Side-chain replacements in an antibody Fv directed at CutA

The surface covered by the binder consisted of strands bearing aromatic, aliphatic and acidic side chains, together with neighbouring loops, on the divalent-cation tolerance protein CutA from an Opitutae bacterium. All structures and effects on binding were computed predictions rather than measurements.

Target sequence: MNSKILIGWTTLPSEKEALDLARGMVEDRLAACAQVDGPVQSTFRWKGIVDNAEEWRLVAKFHKDKGKALEQWLSENHPYDEPQWIAVEADLVSASYANWVSEEAGEDND

Starting Fv: VH: EVQLVESGGGLVQPGGSLRLSCAASEFTISKDFMSWVRQAPGKGLEWVSVIIISGTTLYADSVKGRFTISRDNSKNTLYLQMNSLRAEDTGVYYCARQKPPSRIYWGQGTLVTVSS VL: DIQMTQSPSSLSASVGDRVTITCQASQDIGKDLNWYQQKPGKAPKLLIFDATNLETGVPSRFSASGSGTDFTFTISSLQPEDIATYYCHQDYIYPQTFGQGTRLEIK

The two are predicted to dock like this:
């Protein structure tokens, strides 16, 4: 029911920046795993205009106890001034995967 | 430090043409809205044109059909091609970067004088 | 198009005075209003963005308020280096438009 394992999404303007961010959050033990996917075509409205941009999606798996630290880290390291960041808690996680996430980037015991 | 450097201004006869350049550094111009804004001598500021991330362009009514905004991403440079120039086009032309969500950065400007 | 009406067009004040400049938009623009300082022969410098937020490095004597159609820019204690023309700018929708400017001088 409460896995405490979160999945979070953000987008980056280039594959290199996405890979750099993914590396950083795993090295700092804020996430156990980060996957980079793309390119994706983002459609958005800004300044009264619907625009499109090619972006790269980053998907992070992390423990809930690291959620605030990761959000703060993203605000400091993300190339956008106001990056999107959305996360959900997983309803089902295999026990071995949940243990691995906790070991690699678990609650503030590191 | 200066991120935007305009060039290409000068004296031109009415009906003539001029191409302005804006060299950008320390950011990628194709990832932001890039604009030209002008200021006639002793007057206020007037937005001229924008190129958005997708490459769509918009123009002020006063220049539509005569001016063309473009960019060369390999040179990280914004351009304004100005054709059929008129005396009222005289002014300082600024390159502007609109960084989401709200920051705007300006170059130092280049003077265009349209006079007989 | 959105017209920006800026008042006053010129203003003389003494060092230390409180200076107030207003800007009115012809329609609701939320907080999509910026304030610029322009000194003679120089490019405009961003002071305030999103109606109320001070840009990095801008002295705290500068402030601004408002939303919707009515906006106010204030210098709490005028300094000699504040001699400039000040502009409001809406970046809500294209064409983006500017106020006509306020020329500020020291008595």
């Amino acid at each position: 029911m409460n896995s405490k394992i979160l999945i979070g999404w953000t987008t980056l303007p280039s594959e290199k920046e996405a890979l750099d961010l993914a590396r950083g959050m795993v090295e700092d033990r804020l996430a156990a795993c980060a996957q980079v996917d793309g390119p994706v075509q983002s459609t958005f409205r800004w300044k009264g205009i619907v625009d499109n941009a090619e972006e790269w999606r980053l998907v992070a798996k992390f423990h809930k106890d690291k959620g605030k630290a990761l959000e703060q880290w993203l605000s400091e390291n993300h190339p956008y001034d106001e990056p999107q960041w959305i996360a959900v808690e997983a309803d089902l996680v295999s026990a071995s995967y949940a243990n691995w996430v906790s070991e690699e980037a678990g609650e503030d015991n590191d | 430090e200066v991120q935007l450097v305009e060039s290409g201004g000068g004296l031109v006869q009415p009906g003539g043409s001029l191409r302005l350049s804006c060299a950008a550094s320390e950011f990628t111009i194709s990832k932001d809205f890039m604009s030209w804004v002008r200021q006639a001598p002793g007057k206020g500021l007037e937005w001229v044109s924008v190129i958005i991330i997708s490459g769509t362009t918009l123009y002020a009514d006063s220049v539509k059909g005569r001016f063309t905004i473009s960019r060369d991403n390999s040179k990280n440079t914004l351009y304004l091609q100005m054709n059929s120039l008129r005396a009222e086009d005289t002014g300082v032309y600024y390159c502007a970067r609109q960084k989401p969500p709200s920051r705007i950065y300006w170059g130092q400007g280049t003077l265009v004088t349209v006079s007989s | 198009d959105i017209q920006m009406t800026q008042s006053p067009s010129s203003l003389s004040a003494s060092v230390g005075d409180r200076v107030t400049i207003t800007c009115q938009a012809s329609q609701d623009i939320g907080k999509d209003l910026n304030w610029y300082q322009q000194k003679p022969g120089k490019a405009p410098k961003l002071l305030i963005f999103d109606a109320t937020n001070l840009e990095t490095g801008v002295p705290s004597r500068f402030s601004a308020s408002g939303s919707g159609t009515d906006f106010t820019f204030t210098i709490s204690s005028l300094q000699p280096e504040d001699i400039a023309t000040y502009y409001c700018h809406q970046d809500y929708i294209y064409p983006q438009t500017f106020g006509q400017g306020t020329r500020l001088e020291i008595k």

Binder residues are labelled heavy or light and numbered sequentially along each chain, not by an antibody scheme; all other residues belong to the target. In the starting model, heavy CDR2 lay against Ile49, Asp51 and Ala53, while heavy Phe33, Gln98 and Pro100 gathered around Trp46. Salt bridges joined heavy Lys99 to Asp81 and light Asp91 to Lys47. Each candidate was built from and compared with the best design so far, the incumbent.

The predicted effect of heavy Pro100Leu on binding was essentially no change. Leucine rested against Trp46 from this CDR3 position just as proline had, finding no new partner, and the starting design remained the incumbent.

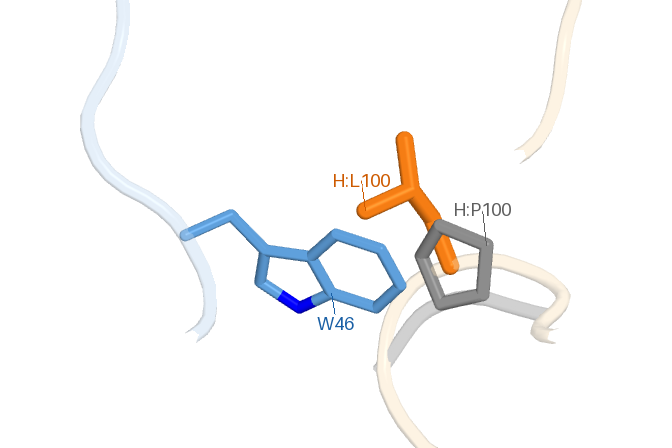
Heavy Pro100Leu beside target Trp46, with the old side chain in gray, the new one in orange and the target in blue. These views use one predicted model apiece and draw its polar contacts as dashes; the text follows the consensus of the predictions, so the two can differ.

With light Tyr92Leu introduced, the modelled affinity for the target held steady. Both side chains only grazed Lys47 and Gly48 from light CDR3, suggesting that the ring contributed little. The replacement was not kept.

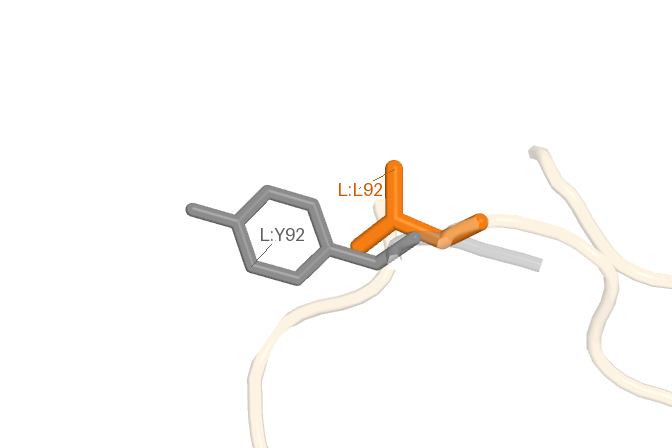
Light Tyr92Leu, with no target residue near enough to be drawn.

With heavy Ser54His, predicted binding came out far weaker than for the incumbent. The CDR2 serine had hydrogen-bonded to Asp51 through both backbone and side chain. The variant could not be placed reliably, but a small hydroxyl group plausibly suited this carboxylate better than a bulky ring did.

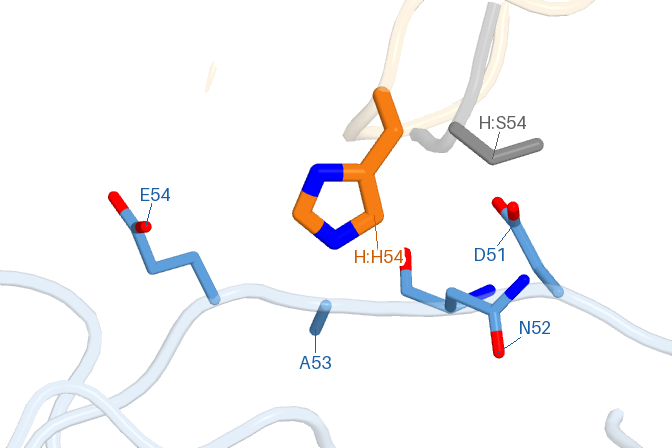
Heavy Ser54His with target Asp51, Asn52, Ala53 and Glu54.

Next to the incumbent, the heavy Phe33Leu/Leu58Tyr variant was predicted to bind worse. Heavy Phe33 in CDR1 had lain against Trp46, whereas heavy Leu58 in CDR2 had scarcely reached Ile49. Loss of an aromatic partner for the tryptophan was a possible cause, although the new geometry was uncertain and neither replacement was tested alone.

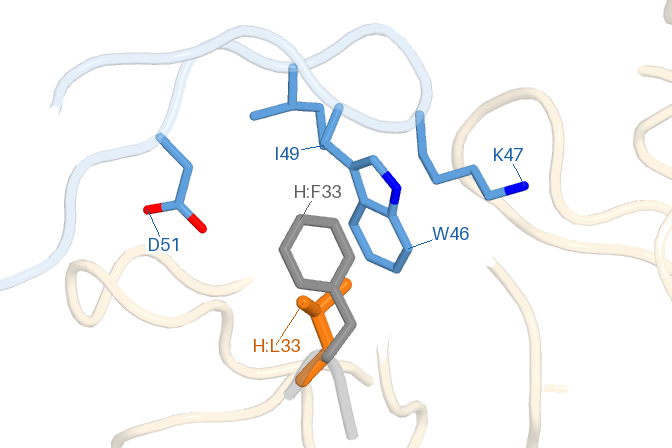
Heavy Phe33Leu with target Trp46, Lys47, Ile49 and Asp51.

The binding prediction for heavy Ile53Ser was a large loss. This CDR2 isoleucine had covered Ala53 while its backbone hydrogen-bonded to Asp51. No dependable arrangement emerged for serine, which probably lacked the nonpolar bulk to seat the loop on the target strand.

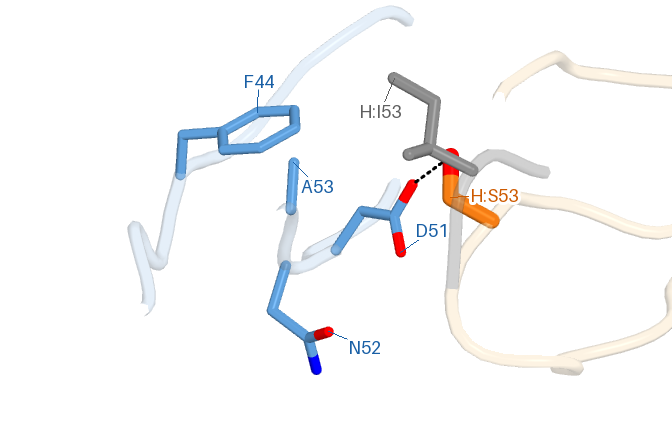
Heavy Ile53Ser with target Phe44, Asp51, Asn52 and Ala53.

With heavy Ile52Pro/Pro100Lys introduced, the computed affinity stayed about level. Heavy Pro52 kept the isoleucine's contact with Ile49 but not with Asp51, and heavy Lys100 reached Phe44 as well as Trp46. Heavy Phe33 also gained contact with Ile49 and Asp51, and light Ile93 with Gly48. Gains and losses may have cancelled, and the incumbent stood.

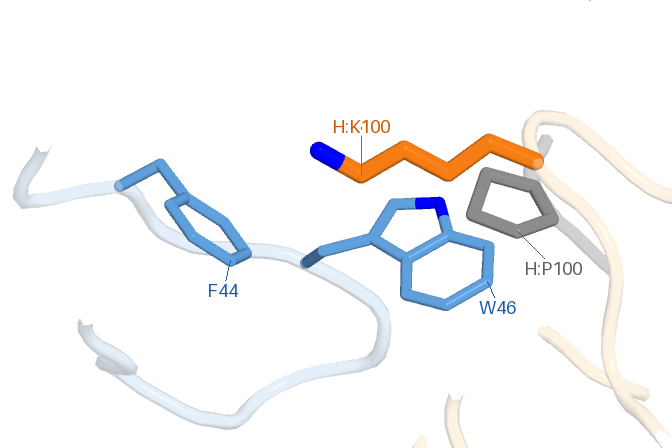
Heavy Pro100Lys with target Phe44 and Trp46.

With heavy Phe33Tyr/Pro101Tyr, modelled binding came out stronger than for the incumbent. Heavy Tyr33 stayed on Trp46 and also met Asp51, forming a hydrogen bond that a phenylalanine side chain could not offer. In CDR3, heavy Pro101 had touched Glu82 and made a backbone hydrogen bond to Trp46. The tyrosine there lay against Phe44, Trp46, Tyr80 and Glu82, and its backbone paired with those of Asp81 and Glu82.

Neighbouring contacts shifted too: heavy Pro100 left Trp46 for Tyr80, heavy Ser102 engaged Asp81, and heavy Lys99 lost its packing and salt bridge there. Broader aromatic packing and new hydrogen bonds probably outweighed the losses, though the credit could not be divided between the replacements. Both were carried forward.

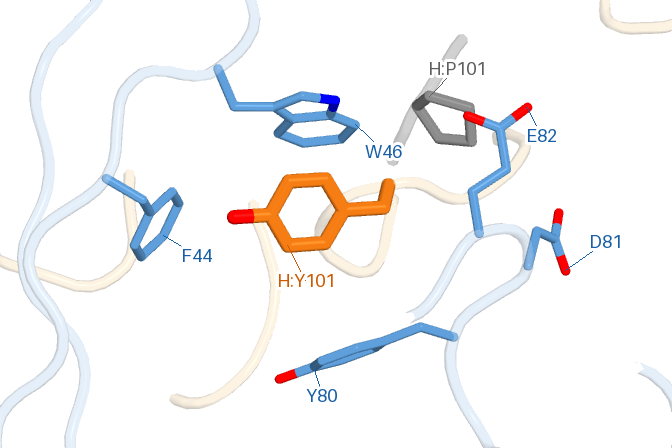
Heavy Pro101Tyr with target Phe44, Trp46, Tyr80, Asp81 and Glu82.

Relative to the new incumbent, the heavy Pro100Gln variant was expected to bind worse. Glutamine preserved the proline's contacts with Phe44 and Tyr80 and added a hydrogen bond to Tyr80, so the contacts alone did not explain the decline. Removing water from an amide between aromatic rings may have cost more than the bond returned.

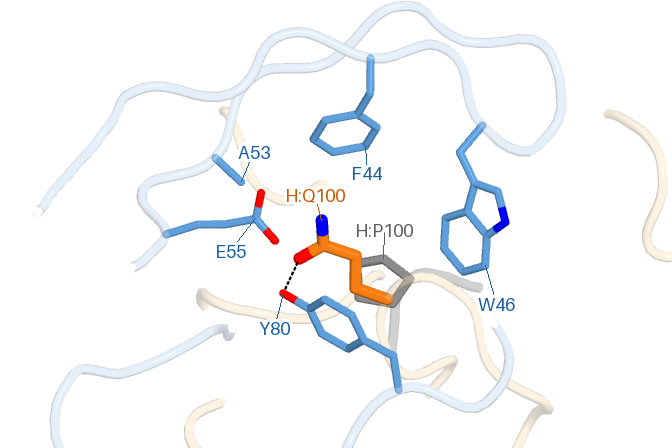
Heavy Pro100Gln with target Phe44, Trp46, Ala53, Glu55 and Tyr80.

The computed result for heavy Ile52Tyr/Ser54Lys was a loss of binding. Heavy Tyr52 retained contact with Ile49 and Asp51, reached Trp46, and hydrogen-bonded to the backbone of Trp46 and Lys47. Heavy Lys54 kept the backbone bond to Asp51 but traded the serine's side-chain bond for one to the Val50 backbone. Meanwhile, heavy Tyr101 came away from Phe44 and Trp46, and light Asp91 lost its salt bridge to Lys47. The larger CDR2 residues appeared to gain local contacts at the expense of others.

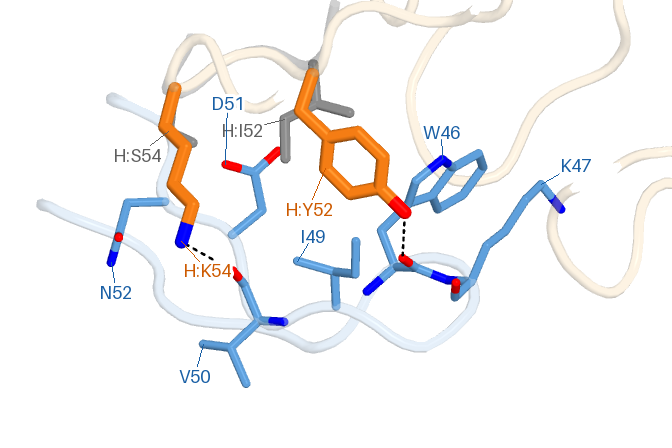
Heavy Ile52Tyr/Ser54Lys with target Trp46, Lys47, Ile49, Val50, Asp51 and Asn52.

With heavy Ile53Asn/light Tyr92Asp introduced, predicted affinity fell sharply. The model gave no trustworthy placement to compare with the earlier contacts of heavy Ile53 on Ala53 and Asp51, or the marginal ones of light Tyr92. The result resembled that of heavy Ile53Ser, consistent with a need for nonpolar bulk there, but the added light-chain charge could also have contributed.

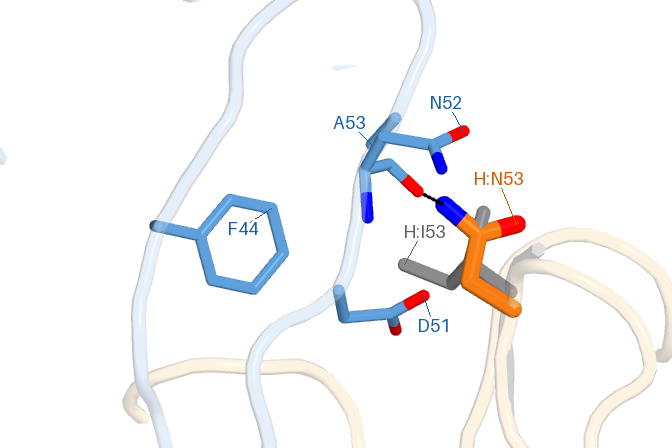
Heavy Ile53Asn with target Phe44, Asp51, Asn52 and Ala53.

With heavy Gln98Arg, computed binding was weaker than for the incumbent. Arginine maintained this CDR3 position's contact with Trp46 but brought a positive charge close to Lys47. Repulsion, along with lost contact between heavy Pro100 and Tyr80, probably outweighed a new salt bridge from light Asp32 to Lys47.

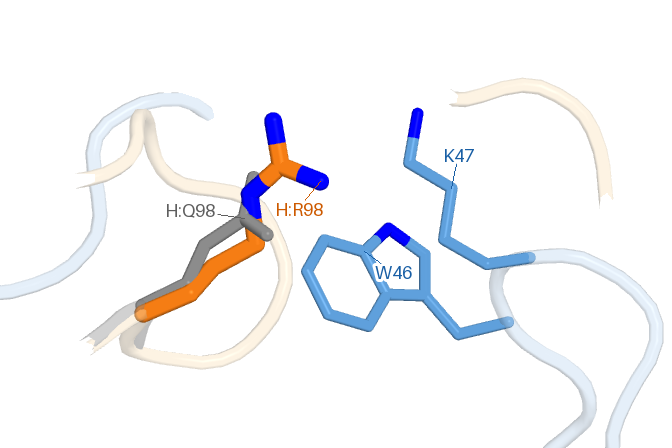
Heavy Gln98Arg with target Trp46 and Lys47.

Compared with the incumbent, the heavy Pro100Leu variant was predicted to bind better. Where proline touched Phe44 and Tyr80, leucine reached Trp46 as well, although light Asp91 packed less closely against Lys47. The same replacement had been neutral in the starting design, which suggested that the loop, as rearranged after the tyrosine replacements, now presented a hydrophobic side chain to the whole aromatic cluster. This candidate became the incumbent.

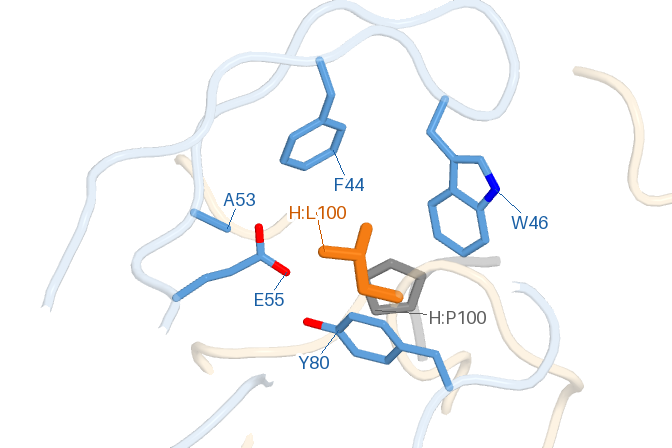
Heavy Pro100Leu with target Phe44, Trp46, Ala53, Glu55 and Tyr80.

The binding prediction for heavy Thr28Pro/Gln98Arg was a loss. Neither threonine nor proline at heavy position 28, in CDR1, made lasting contact with the target. Heavy Arg98 again lay on Trp46 with its charge near Lys47, and heavy Tyr101 lost Phe44. Given its earlier effect alone, arginine was the likelier cause.

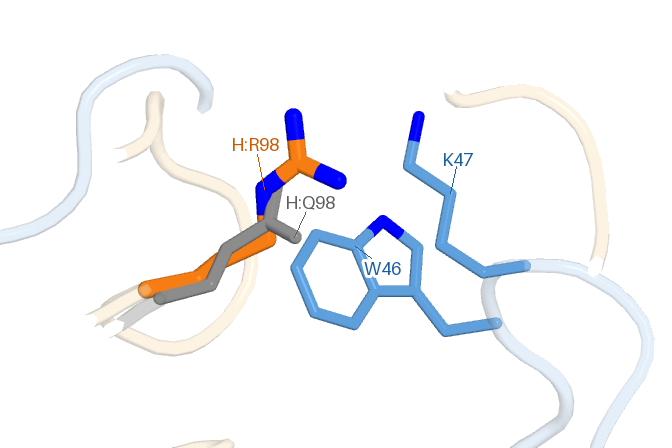
Heavy Gln98Arg beside target Trp46 and Lys47.

With heavy Lys99Pro introduced, the modelled affinity rose. Lysine had hydrogen-bonded to the backbone of Pro79, whereas proline merely brushed Trp46, so the contacts did not account for the gain. Proline may have stiffened heavy CDR3 in a shape suited to the target. The replacement was retained.

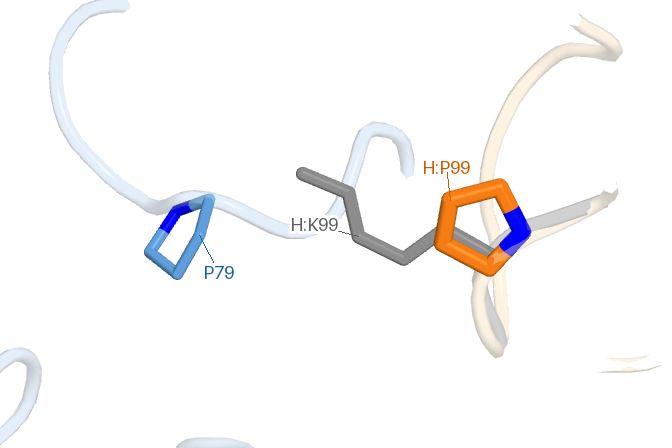
Heavy Lys99Pro with target Pro79.

With heavy Ser102Leu/Arg103Asn, predicted binding came out far weaker than for the incumbent. Both original CDR3 residues had packed against Asp81 and hydrogen-bonded to it, and the arginine had added a salt bridge. Heavy Leu102 lay on Tyr80 instead, and heavy Asn103 hardly reached Asp81. Heavy Leu100 also lost Tyr80, and heavy Tyr101 its backbone bond with Glu82. Releasing this acidic loop probably caused the decline, though the replacements were not tested separately.

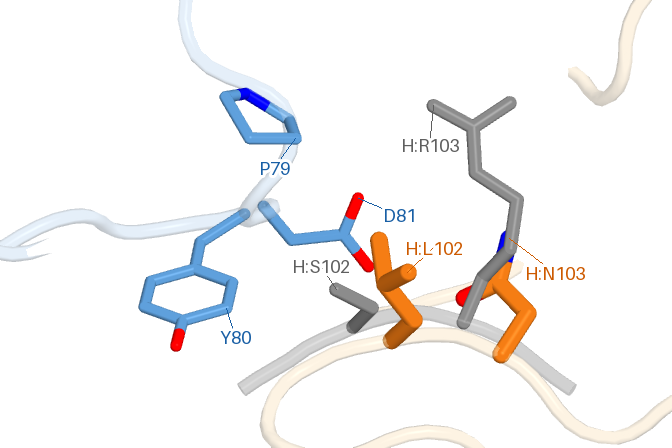
Heavy Ser102Leu/Arg103Asn with target Pro79, Tyr80 and Asp81.

The best design overall carried heavy Phe33Tyr/Lys99Pro/Pro100Leu/Pro101Tyr with an unchanged light chain. It was predicted to bind far better than the starting Fv, and its interface was modelled with confidence.

Final Fv: VH: EVQLVESGGGLVQPGGSLRLSCAASEFTISKDYMSWVRQAPGKGLEWVSVIIISGTTLYADSVKGRFTISRDNSKNTLYLQMNSLRAEDTGVYYCARQPLYSRIYWGQGTLVTVSS VL: DIQMTQSPSSLSASVGDRVTITCQASQDIGKDLNWYQQKPGKAPKLLIFDATNLETGVPSRFSASGSGTDFTFTISSLQPEDIATYYCHQDYIYPQTFGQGTRLEIK

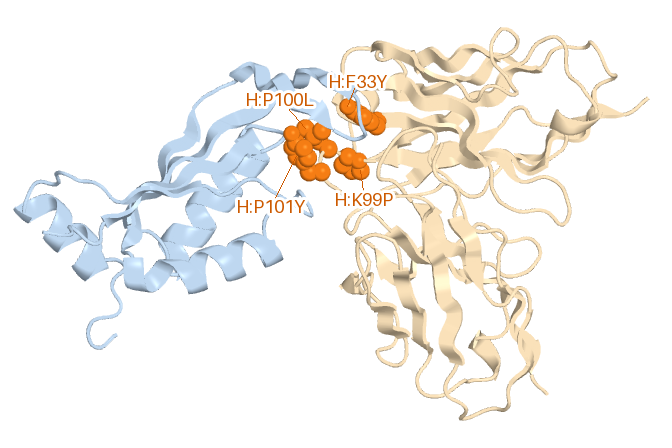
The whole final complex, with the target in pale blue, the binder in pale orange and the side chains that differ from the start as orange spheres.

Taken together, the predictions favored a binder that covered the aromatic cluster of Phe44, Trp46 and Tyr80 and supplied polar partners to Asp51 and Asp81. The cluster was best served by an aliphatic side chain at heavy 100 and an aromatic one at heavy 101, preceded by neutral glutamine at heavy 98 and proline at heavy 99. Asp51 took hydrogen bonds from the hydroxyls of heavy Tyr33 and Ser54, with nonpolar heavy Ile53 alongside on Ala53. Asp81 was held by small, polar heavy Ser102 and positive heavy Arg103, and Lys47 by acidic light Asp91. The predictions disfavored positive charge at heavy 98, glutamine at heavy 100, polar residues at heavy 53, bulky residues at heavy 54, and giving up the heavy CDR3 contacts with Asp81.